# Editing a minibinder against a Bacillota HAD hydrolase

The target is a family IA HAD hydrolase from Bacillota.

Target sequence: MQNYKMVVFDCDGTLVDSAVMISMLYEGYRKMYPNRKPLPYEHFIPCYFQTDQENCVYLQIPPTDRERFEDICFHQHEKGIDNVKPFSGIDELLIELRTRGYALGIATSRSYDAFYELKNQLTREAFDSFSCIGVKDVVAHTKPAPDVLLYIMRQSGLLPEQLLFVGDSMNDALCAKAAGVAFVWAKWGRITEESLPCRYAVETPQELLTIL

Starting minibinder sequence: MLRVFRMLKKMGPSVEELEEAIKITEEAIEAVEEMYEEAGNKDEDLKELIHDLFDLRMALKTVRPIQELKDAEAQ

This is the structural model for those sequences.
């Protein structure tokens, strides 16, 4: 018997189509290092799954350049935020889950400031539907550590078996495993062909309803 | 409401103060939701007030665990 009480979502790549950030990193790198050999767009795809610090190492950004690179990336991120939209069917999914009586949560590596941009990216009704908000600021360790899902359990009073975590990355899958929470791979946002370890895999937001 | 979140995070109110503020905000939400229902669920000013209270509650609930972490680190 399935006894899920809360559906928890990652933001980037799950609720909102934020893959446009890859192009922002690509353009930012070209602006910062016009004399380096150009790197193809595909070189930047791994950056989508990494922290800013990991990206600096990966892109060979010297420590003396890191503040300026972060400023350039921040500027590109601000320009890209207006183009970040929810995946097709997300608003409808969230409304339907509420109608069925599920609680909704967020488990994201975004800071609170970055998370709050979701207010402009979802309908107001959908944004207001989240009752437990797990952002980077409220935990000691971000995904793949279980901290954000453990935080949500504490806030909601729910057990691990009562949560369903929907995400799109290996960090999400590992977070769920570490927390003992069933993981749903949201395939609608994938930008690579790699499979994720998961309890369930769904091709569209609407397909999630078949599990519940 | 980002300005309110940032101000609260900088001020560092006690966890007890944050819990009381959350309780008061939740009570205000209930009262305004009742007013909205009595007005036929159509009053746009009451609807906007409910949304602002939701945002305030969210900010307070996010600052509380941040303050808890700060308190634990200061030990």
């Amino acid at each position: 018997m399935q006894n899920y009480k809360m559906v928890v979502f990652d933001c980037d790549g799950t609720l909102v189509d934020s893959a446009v950030m890859i192009s922002m990193l690509y353009e930012g790198y070209r602006k910062m290092y016009p004399n380096r050999k150009p790197l193809p767009y595909e070189h930047f795809i791994p950056c989508y799954f990494q922290t800013d610090q990991e990206n600096c190492v990966y892109l060979q950004i010297p420590p003396t350049d890191r503040e300026r690179f972060e400023d350039i990336c921040f500027h590109q991120h601000e320009k890209g935020i207006d183009n970040v939209k929810p995946f097709s069917g997300i608003d409808e999914l969230l409304i339907e889950l509420r109608t069925r009586g599920y609680a909704l949560g967020i488990a994201t590596s975004r800071s609170y400031d970055a998370f709050y941009e979701l207010k402009n990216q979802l309908t107001r009704e959908a944004f207001d539907s989240f009752s437990c908000i797990g952002v980077k600021d409220v935990v000691a360790h971000t995904k793949p550590a279980p901290d954000v899902l453990l935080y949500i359990m504490r806030q909601s009073g729910l057990l691990p078996e009562q949560l369903l975590f929907v995400g799109d990355s290996m960090n999400d899958a590992l977070c769920a495993k570490a927390a003992g929470v069933a993981f749903v791979w949201a395939k609608w946002g994938r930008i690579t062909e790699e499979s994720l370890p998961c309890r369930y895999a769904v091709e569209t937001p609407q397909e999630l309803l078949t599990i519940l | 409401m980002l300005r309110v979140f940032r101000m609260l995070k900088k001020m560092g109110p006690s966890v007890e103060e944050l819990e009381e503020a959350i309780k008061i905000t939740e009570e205000a939400i209930e009262a305004v939701e009742e007013m909205y229902e009595e007005a036929g669920n159509k009053d746009e000013d009451l609807k906007e007030l409910i949304h602002d209270l939701f945002d305030l509650r969210m900010a307070l609930k996010t600052v509380r665990p941040i303050q808890e972490l700060k308190d634990a680190e200061a030990q």

All structures and outcomes below are computational predictions, and none has been checked by experiment.

## F5W

F5W ranked lower than the starting design, which remained the baseline. In the binder's first helix, Phe5 packed against the target's Tyr112. Tryptophan kept that contact and also reached Asp137, so the contacts alone did not explain the drop. The larger ring may have fitted the site less comfortably.

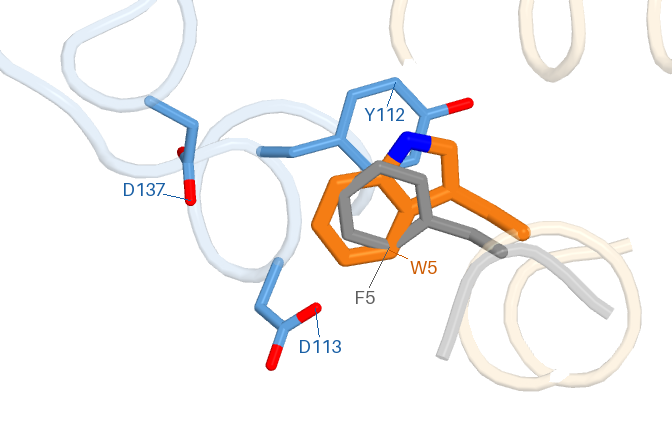
F5W near the target's Tyr112, Asp113 and Asp137, with the old side chain in gray, the new one in orange and target residues in blue. Each close-up shows one of several predicted models, with close polar atoms joined by dashes; only those that persist from model to model count as bonds in the text.

## L2I, F54K and M58Q

Together, L2I, F54K and M58Q outperformed the starting design in silico and became the baseline. In the binder's third helix, Phe54 had rested against the target's Asp128, and lysine turned this into a salt bridge, a more natural pairing for a carboxylate. Gln58 kept methionine's packing on the target's Phe115 and Phe127 but exchanged Tyr112 for Ile133. In the first helix, Ile2 also let go of Tyr112 while staying on Asp113 and Tyr116. No single edit could be given the credit.

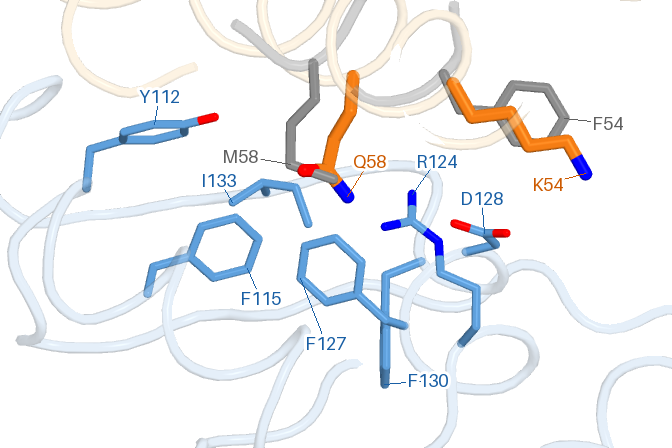
M58Q and F54K among the target's Tyr112, Phe115, Arg124, Phe127, Asp128 and Ile133.

## R6I

R6I was predicted to impair binding and was dropped. The binder's Arg6 had formed a salt bridge with the target's Asp113, whereas isoleucine made no lasting contact. A short hydrocarbon cannot pair with a carboxylate, and the lost bridge was the likely cost.

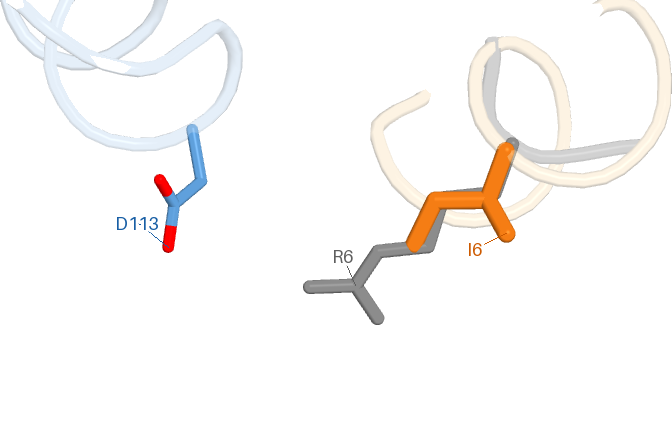
R6I beside the target's Asp113.

## D55E and L69I

The variant with D55E and L69I underperformed the baseline in silico and was set aside. Like Asp55, the binder's Glu55 hydrogen-bonded to the target's Tyr116 and paired with Arg124, and it added a salt bridge to Lys119. Further along the third helix, Ile69 lay on the target's Val138 where leucine had met Arg154. The binder shifted, however, and its His51 lost a backbone hydrogen bond with Arg124. The longer acid may have gained its bridge at the expense of the overall fit, though L69I could also have contributed.

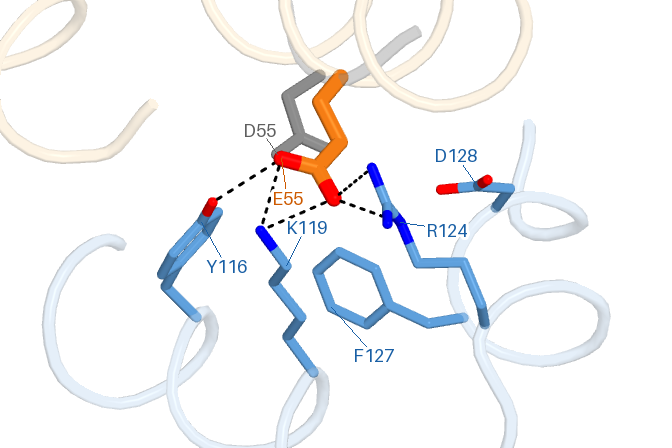
D55E with the target's Tyr116, Lys119, Arg124, Phe127 and Asp128.

## F5V, R6I and H51N

Combining F5V, R6I and H51N ranked far lower, with no reliable placement of the binder, and the baseline stood. The edits took away the ring that lay on the target's Tyr112, the charge that paired with Asp113 and the histidine that packed on Arg124. R6I had been unfavorable alone, so the other changes probably deepened the loss.

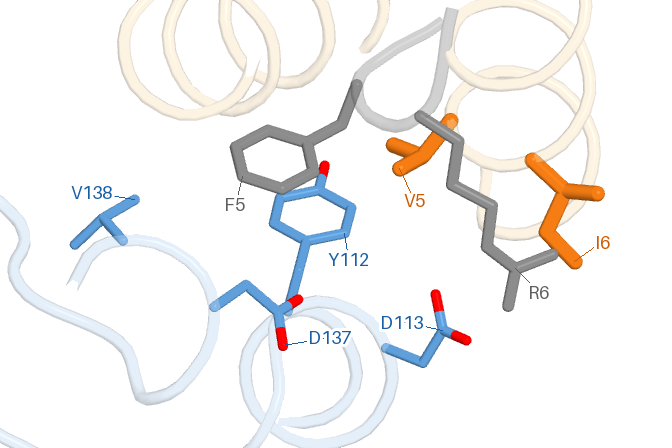
F5V and R6I near the target's Tyr112, Asp113, Asp137 and Val138.

## I2F and F5R

I2F with F5R was predicted to impair binding severely and was discarded. The binding mode was too uncertain for new contacts to be read. In the baseline, the binder's Ile2 lay against the target's Asp113 and Tyr116, and Phe5 against Tyr112 and Asp137. An aromatic ring at position 2 apparently could not make up for a flexible, charged side chain at position 5.

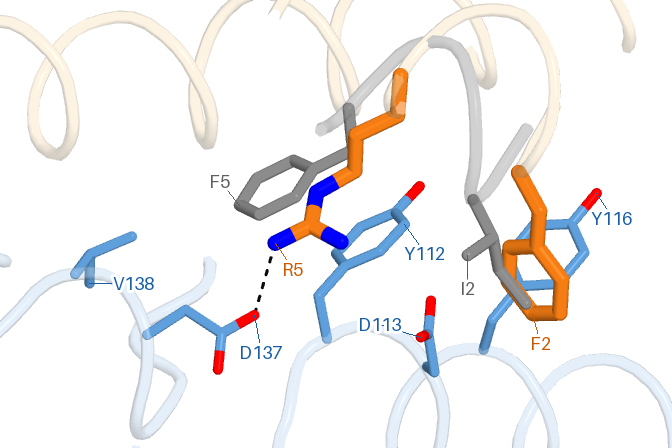
F5R and I2F near the target's Tyr112, Asp113, Tyr116, Asp137 and Val138.

## P65Q and L69A

P65Q and L69A together ranked far below the baseline and were not kept. The binder's Pro65 had nestled against the target's Tyr151, Arg154 and Gln155, while glutamine met Val138 and Tyr151. Alanine lost leucine's contact with Arg154 and found no replacement. The binder's Lys54 also parted from the target's Asp128, suggesting that the disturbance spread along the helix.

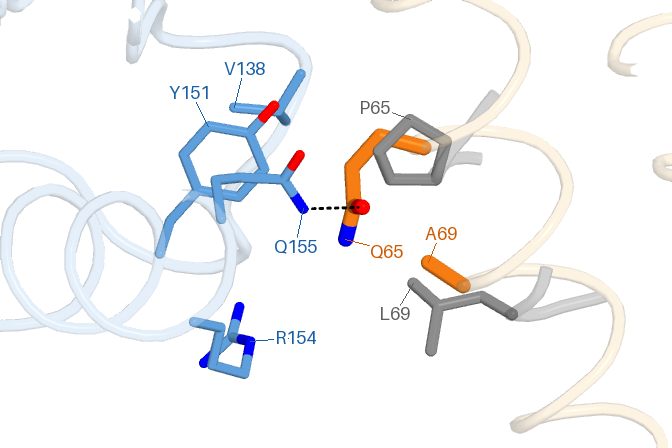
P65Q and L69A near the target's Val138, Tyr151, Arg154 and Gln155, with the old binder laid onto the new pose.

## P65I

On its own, P65I underperformed heavily in silico, leaving the baseline unchanged. No convincing complex emerged. Proline is compact and the binder's Pro65 sat directly against the target's Tyr151, so a branched isoleucine may simply have needed more room than was available.

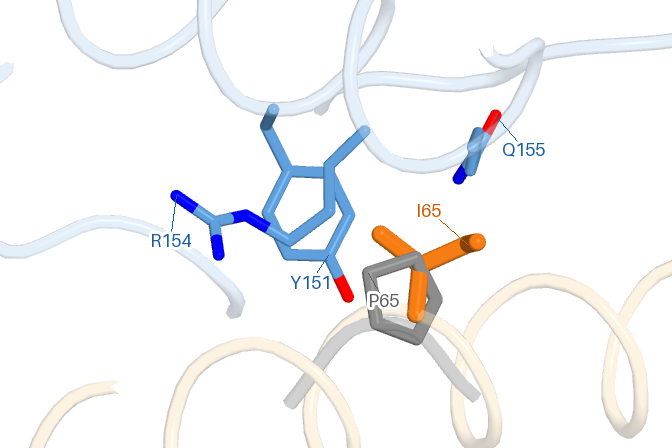
P65I near the target's Tyr151, Arg154 and Gln155, with the variant laid onto the earlier design's pose.

## D55E and L69R

Pairing D55E with L69R ranked far lower, and neither edit was retained. The binder's Glu55 kept the hydrogen bond to the target's Tyr116 but formed its salt bridge with Lys119 instead of Arg124. Arg69 gave up leucine's packing on Arg154 and hydrogen-bonded to the target's backbone at Asp137 and Val138. Again the binder shifted and its His51 lost the backbone bond with Arg124. Since both glutamate variants did this, the shorter aspartate probably held the helix in better register.

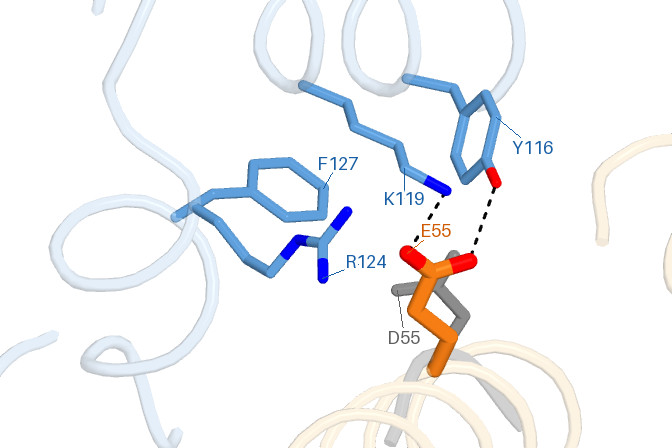
D55E with the target's Tyr116, Lys119, Arg124 and Phe127.

## T62I

T62I was predicted to improve binding and became the new baseline. In the binder's third helix, Thr62 had packed on the target's Ile133 and made a backbone hydrogen bond with Tyr151. Isoleucine lost that bond but spanned both Ile133 and Tyr112. It keeps threonine's branched shape while replacing the hydroxyl with hydrocarbon, which plausibly suited these ring and aliphatic neighbors. Elsewhere, the binder's Lys9 traded a hydrogen bond to the backbone of the target's Asp137 for a salt bridge with its side chain.

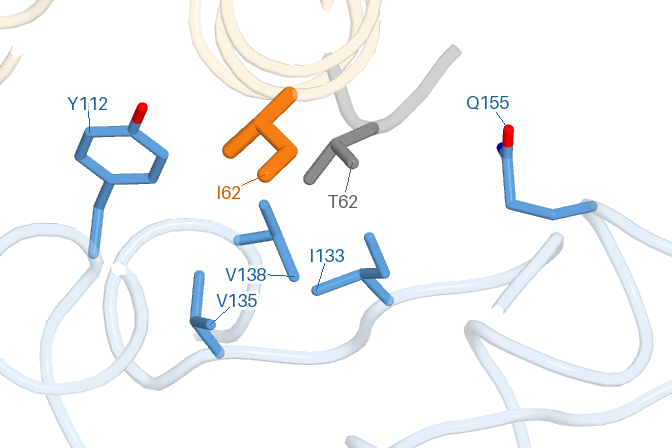
T62I among the target's Tyr112, Ile133, Val135, Val138 and Gln155.

## K9R and Q58L

K9R with Q58L ranked about level with the baseline and was not adopted. The binder's Arg9 reproduced lysine's salt bridge to the target's Asp137. Leu58 packed only on the target's Phe127, whereas glutamine had also reached Phe115 and Ile133. Either positive residue seemed acceptable at position 9, and a more hydrophobic residue at 58 brought no evident benefit in this pairing.

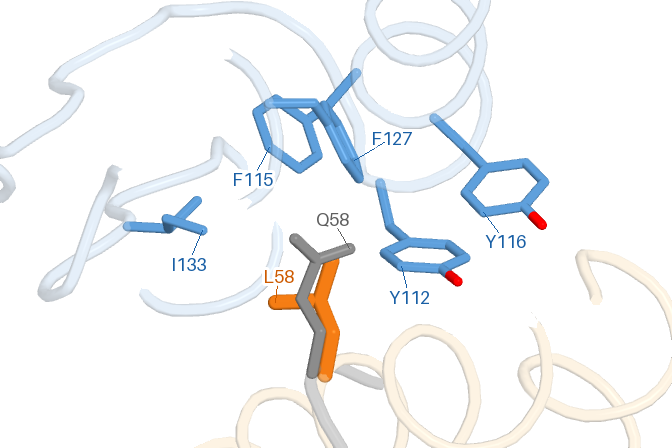
Q58L among the target's Tyr112, Phe115, Tyr116, Phe127 and Ile133.

## Q58E, P65R and L69F

The combination of Q58E, P65R and L69F was predicted to weaken binding greatly and was rejected. The binder could not be positioned with any certainty. Glu58 would have brought a charge against the target's Phe115, Phe127 and Ile133, and Arg65 a long side chain where proline met Tyr151. Either could have been costly. Leu69 had no stable target contact in this baseline, leaving the role of Phe69 unclear.

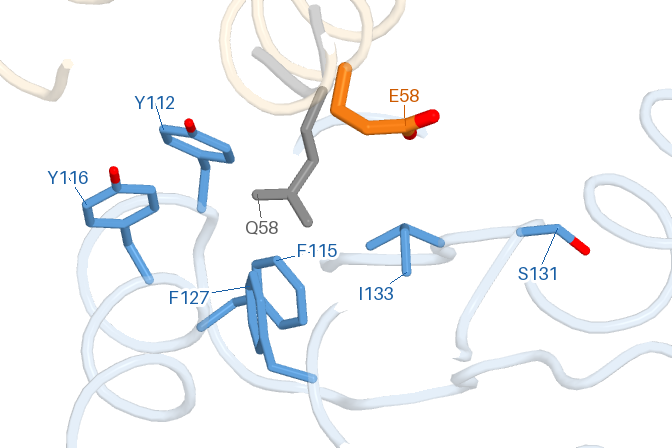
Q58E near the target's Tyr112, Phe115, Tyr116, Phe127, Ser131 and Ile133.

## E20K, H51D and I66V

E20K, H51D and I66V left the ranking essentially unchanged, so the baseline stayed. Position 20, in the binder's second helix, made no persistent target contact with either residue. Asp51 preserved histidine's contacts with the target's Arg124 and added a salt bridge. Val66 stayed on the target's Val138 but moved from Asp137 to Tyr151. Meanwhile, the binder's Lys9 lost its salt bridge with Asp137, so gains and losses may have cancelled.

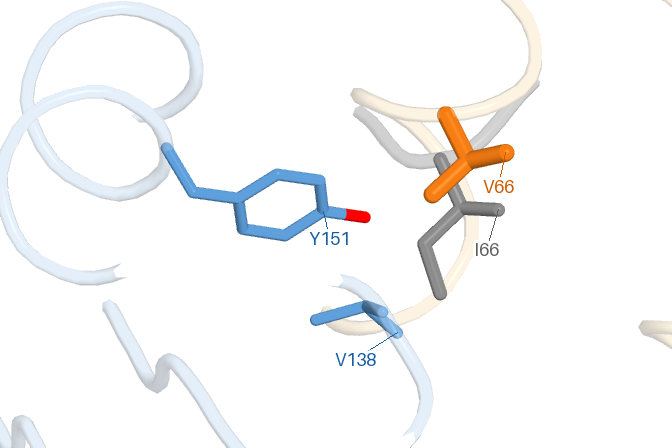
I66V beside the target's Val138 and Tyr151, with the old binder laid onto the new pose.

## F5Q and Q58A

F5Q plus Q58A fell far below the baseline in silico, gave no dependable pose and went no further. Gln5 removed the binder's ring from the target's Tyr112, and Ala58 was presumably too short to reach across Phe115, Phe127 and Ile133. Packing would thus have thinned on both contacting helices at once.

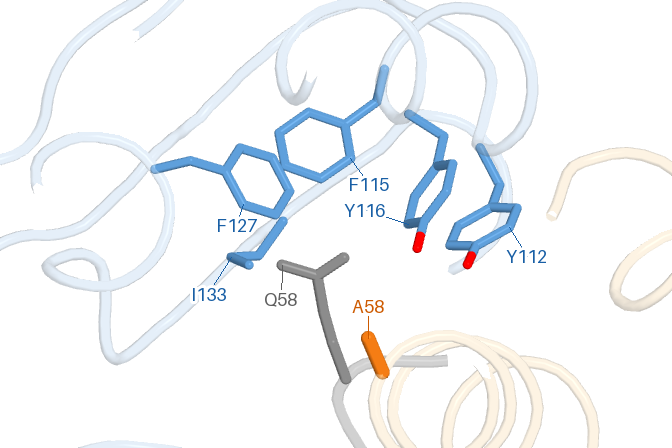
Q58A near the target's Tyr112, Phe115, Tyr116, Phe127 and Ile133.

## F5N and R6N

With F5N and R6N, the design ranked far lower, and the baseline was kept. Its position on the target was unresolved. Asparagine offers neither the broad face that the binder's Phe5 laid on the target's Tyr112 nor the charge and reach that Arg6 brought to Asp113, so the first helix probably lost much of its hold.

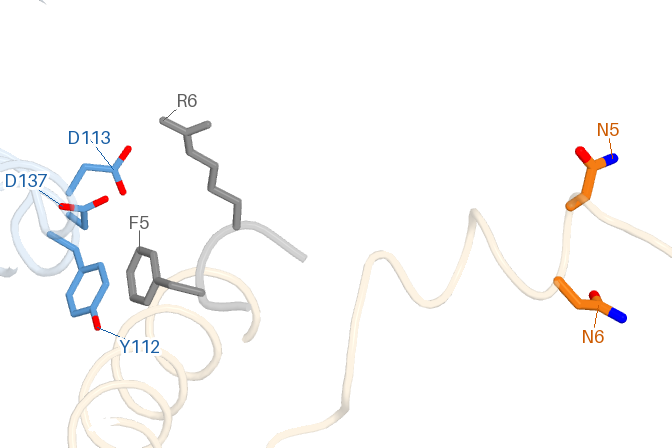
F5N and R6N near the target's Tyr112, Asp113 and Asp137, with the variant laid onto the earlier design's pose.

## F5S

F5S alone was predicted to impair binding sharply and was not carried forward. The binder's Ser5 hydrogen-bonded to the target's Asp113 instead of packing on Tyr112 and Asp137. Its neighbors rearranged too: Ile2 left the target's Asp113 and Tyr116, and Arg6 lost its salt bridge. This single edit gave the clearest sign that the phenyl ring helped seat the first helix.

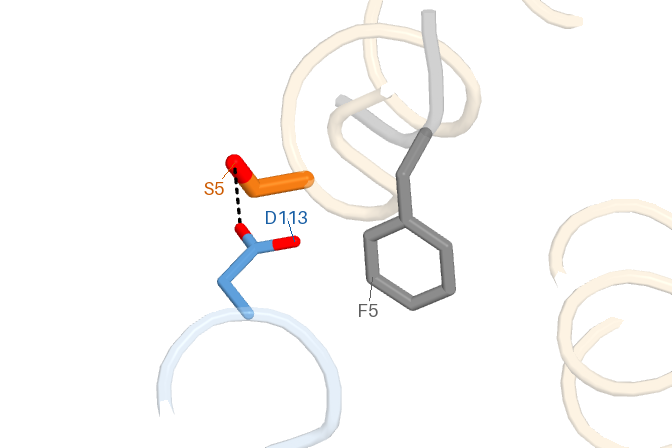
F5S beside the target's Asp113, with the old binder laid onto the new pose.

## K54Y and K61R

The K54Y and K61R variant underperformed by a wide margin in silico and was dropped. The binder's Tyr54 merely rested on the target's Asp128, where lysine had formed a salt bridge. Position 61 only grazed the target's Tyr151, whether as lysine or arginine. Losing the charge at 54 was the likelier cause, consistent with the earlier gain that included F54K, though neither variant isolated that position.

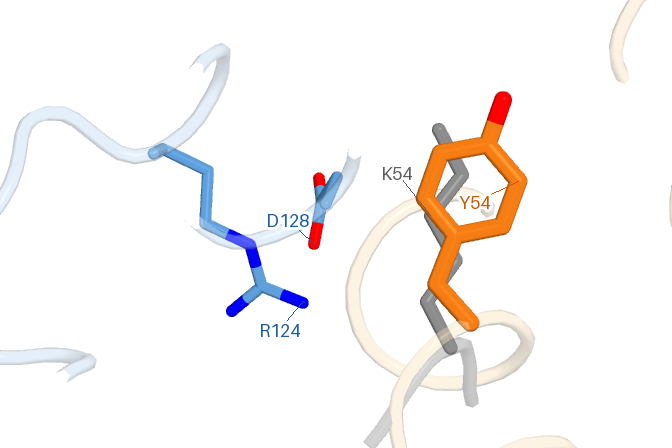
K54Y beside the target's Arg124 and Asp128.

## P65G and I66V

P65G with I66V ranked far higher and replaced the baseline. The binder's Pro65 had packed on the target's Tyr151, whereas glycine only brushed Tyr151 and Val138. Val66 kept isoleucine's contact with Asp137 but left Val138, and the binder's Leu69 settled onto the target's Val139.

These modest changes in contact did not explain so large a gain. Removing bulk, or proline's backbone constraint, may have let the end of the helix seat better, which would fit the poor showing of larger residues at 65. I66V had earlier appeared in a neutral variant, hinting that glycine mattered, but P65G was never tried alone.

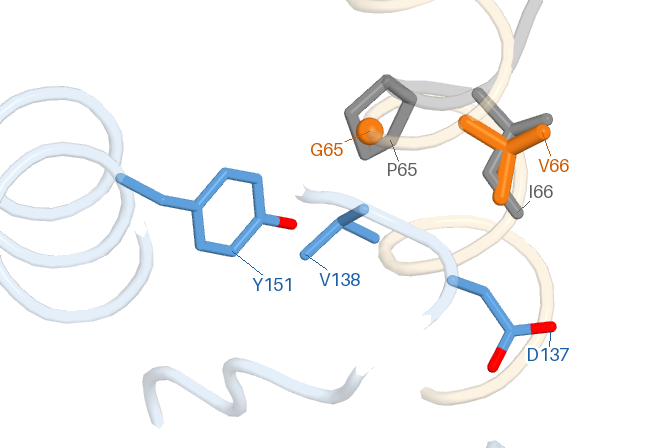
I66V and P65G near the target's Asp137, Val138 and Tyr151.

## The final design

That variant was the best of the run. Carrying L2I, F54K, M58Q, T62I, P65G and I66V, it ranked far above the starting design and had a confidently predicted interface.

Final sequence: MIRVFRMLKKMGPSVEELEEAIKITEEAIEAVEEMYEEAGNKDEDLKELIHDLKDLRQALKIVRGVQELKDAEAQ

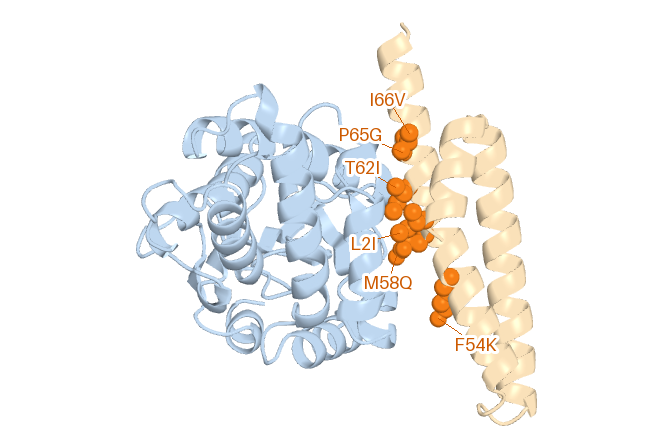
The whole final complex, with the target in pale blue, the binder in pale orange and side chains that differ from the start as orange spheres.

## What the predictions favor

On the binder's first helix, the predictions favor phenylalanine at position 5, against the target's Tyr112 and Asp137. Tryptophan ranked lower, and every variant with a nonaromatic residue there ranked far lower. Around it, they favor Ile2 on the target's Asp113 and Tyr116, arginine at 6 for Asp113, and a positive residue at 9 for Asp137.

On the third helix, they favor Asp55 reaching the target's Tyr116, Lys119 and Arg124, with histidine or perhaps aspartate at 51 against Arg124. Position 58 appears to need an uncharged side chain long enough to lie on the target's Phe127 and its neighbors, and position 62 a hydrophobic one spanning Tyr112 and Ile133. Lysine at 54 is preferred more tentatively, since its bridge to the target's Asp128 was not among the final design's contacts. Toward the helix end, the favored arrangement is a small Gly65 and Val66, with Leu69 on the target's Val139 and Ala140.

The changes to avoid are removing the ring at 5, the charge at 6 or compactness at 65 and, on less direct evidence, lengthening the acid at 55. Against this target, an added hydrogen bond or salt bridge did not raise the ranking when established contacts were lost along with it.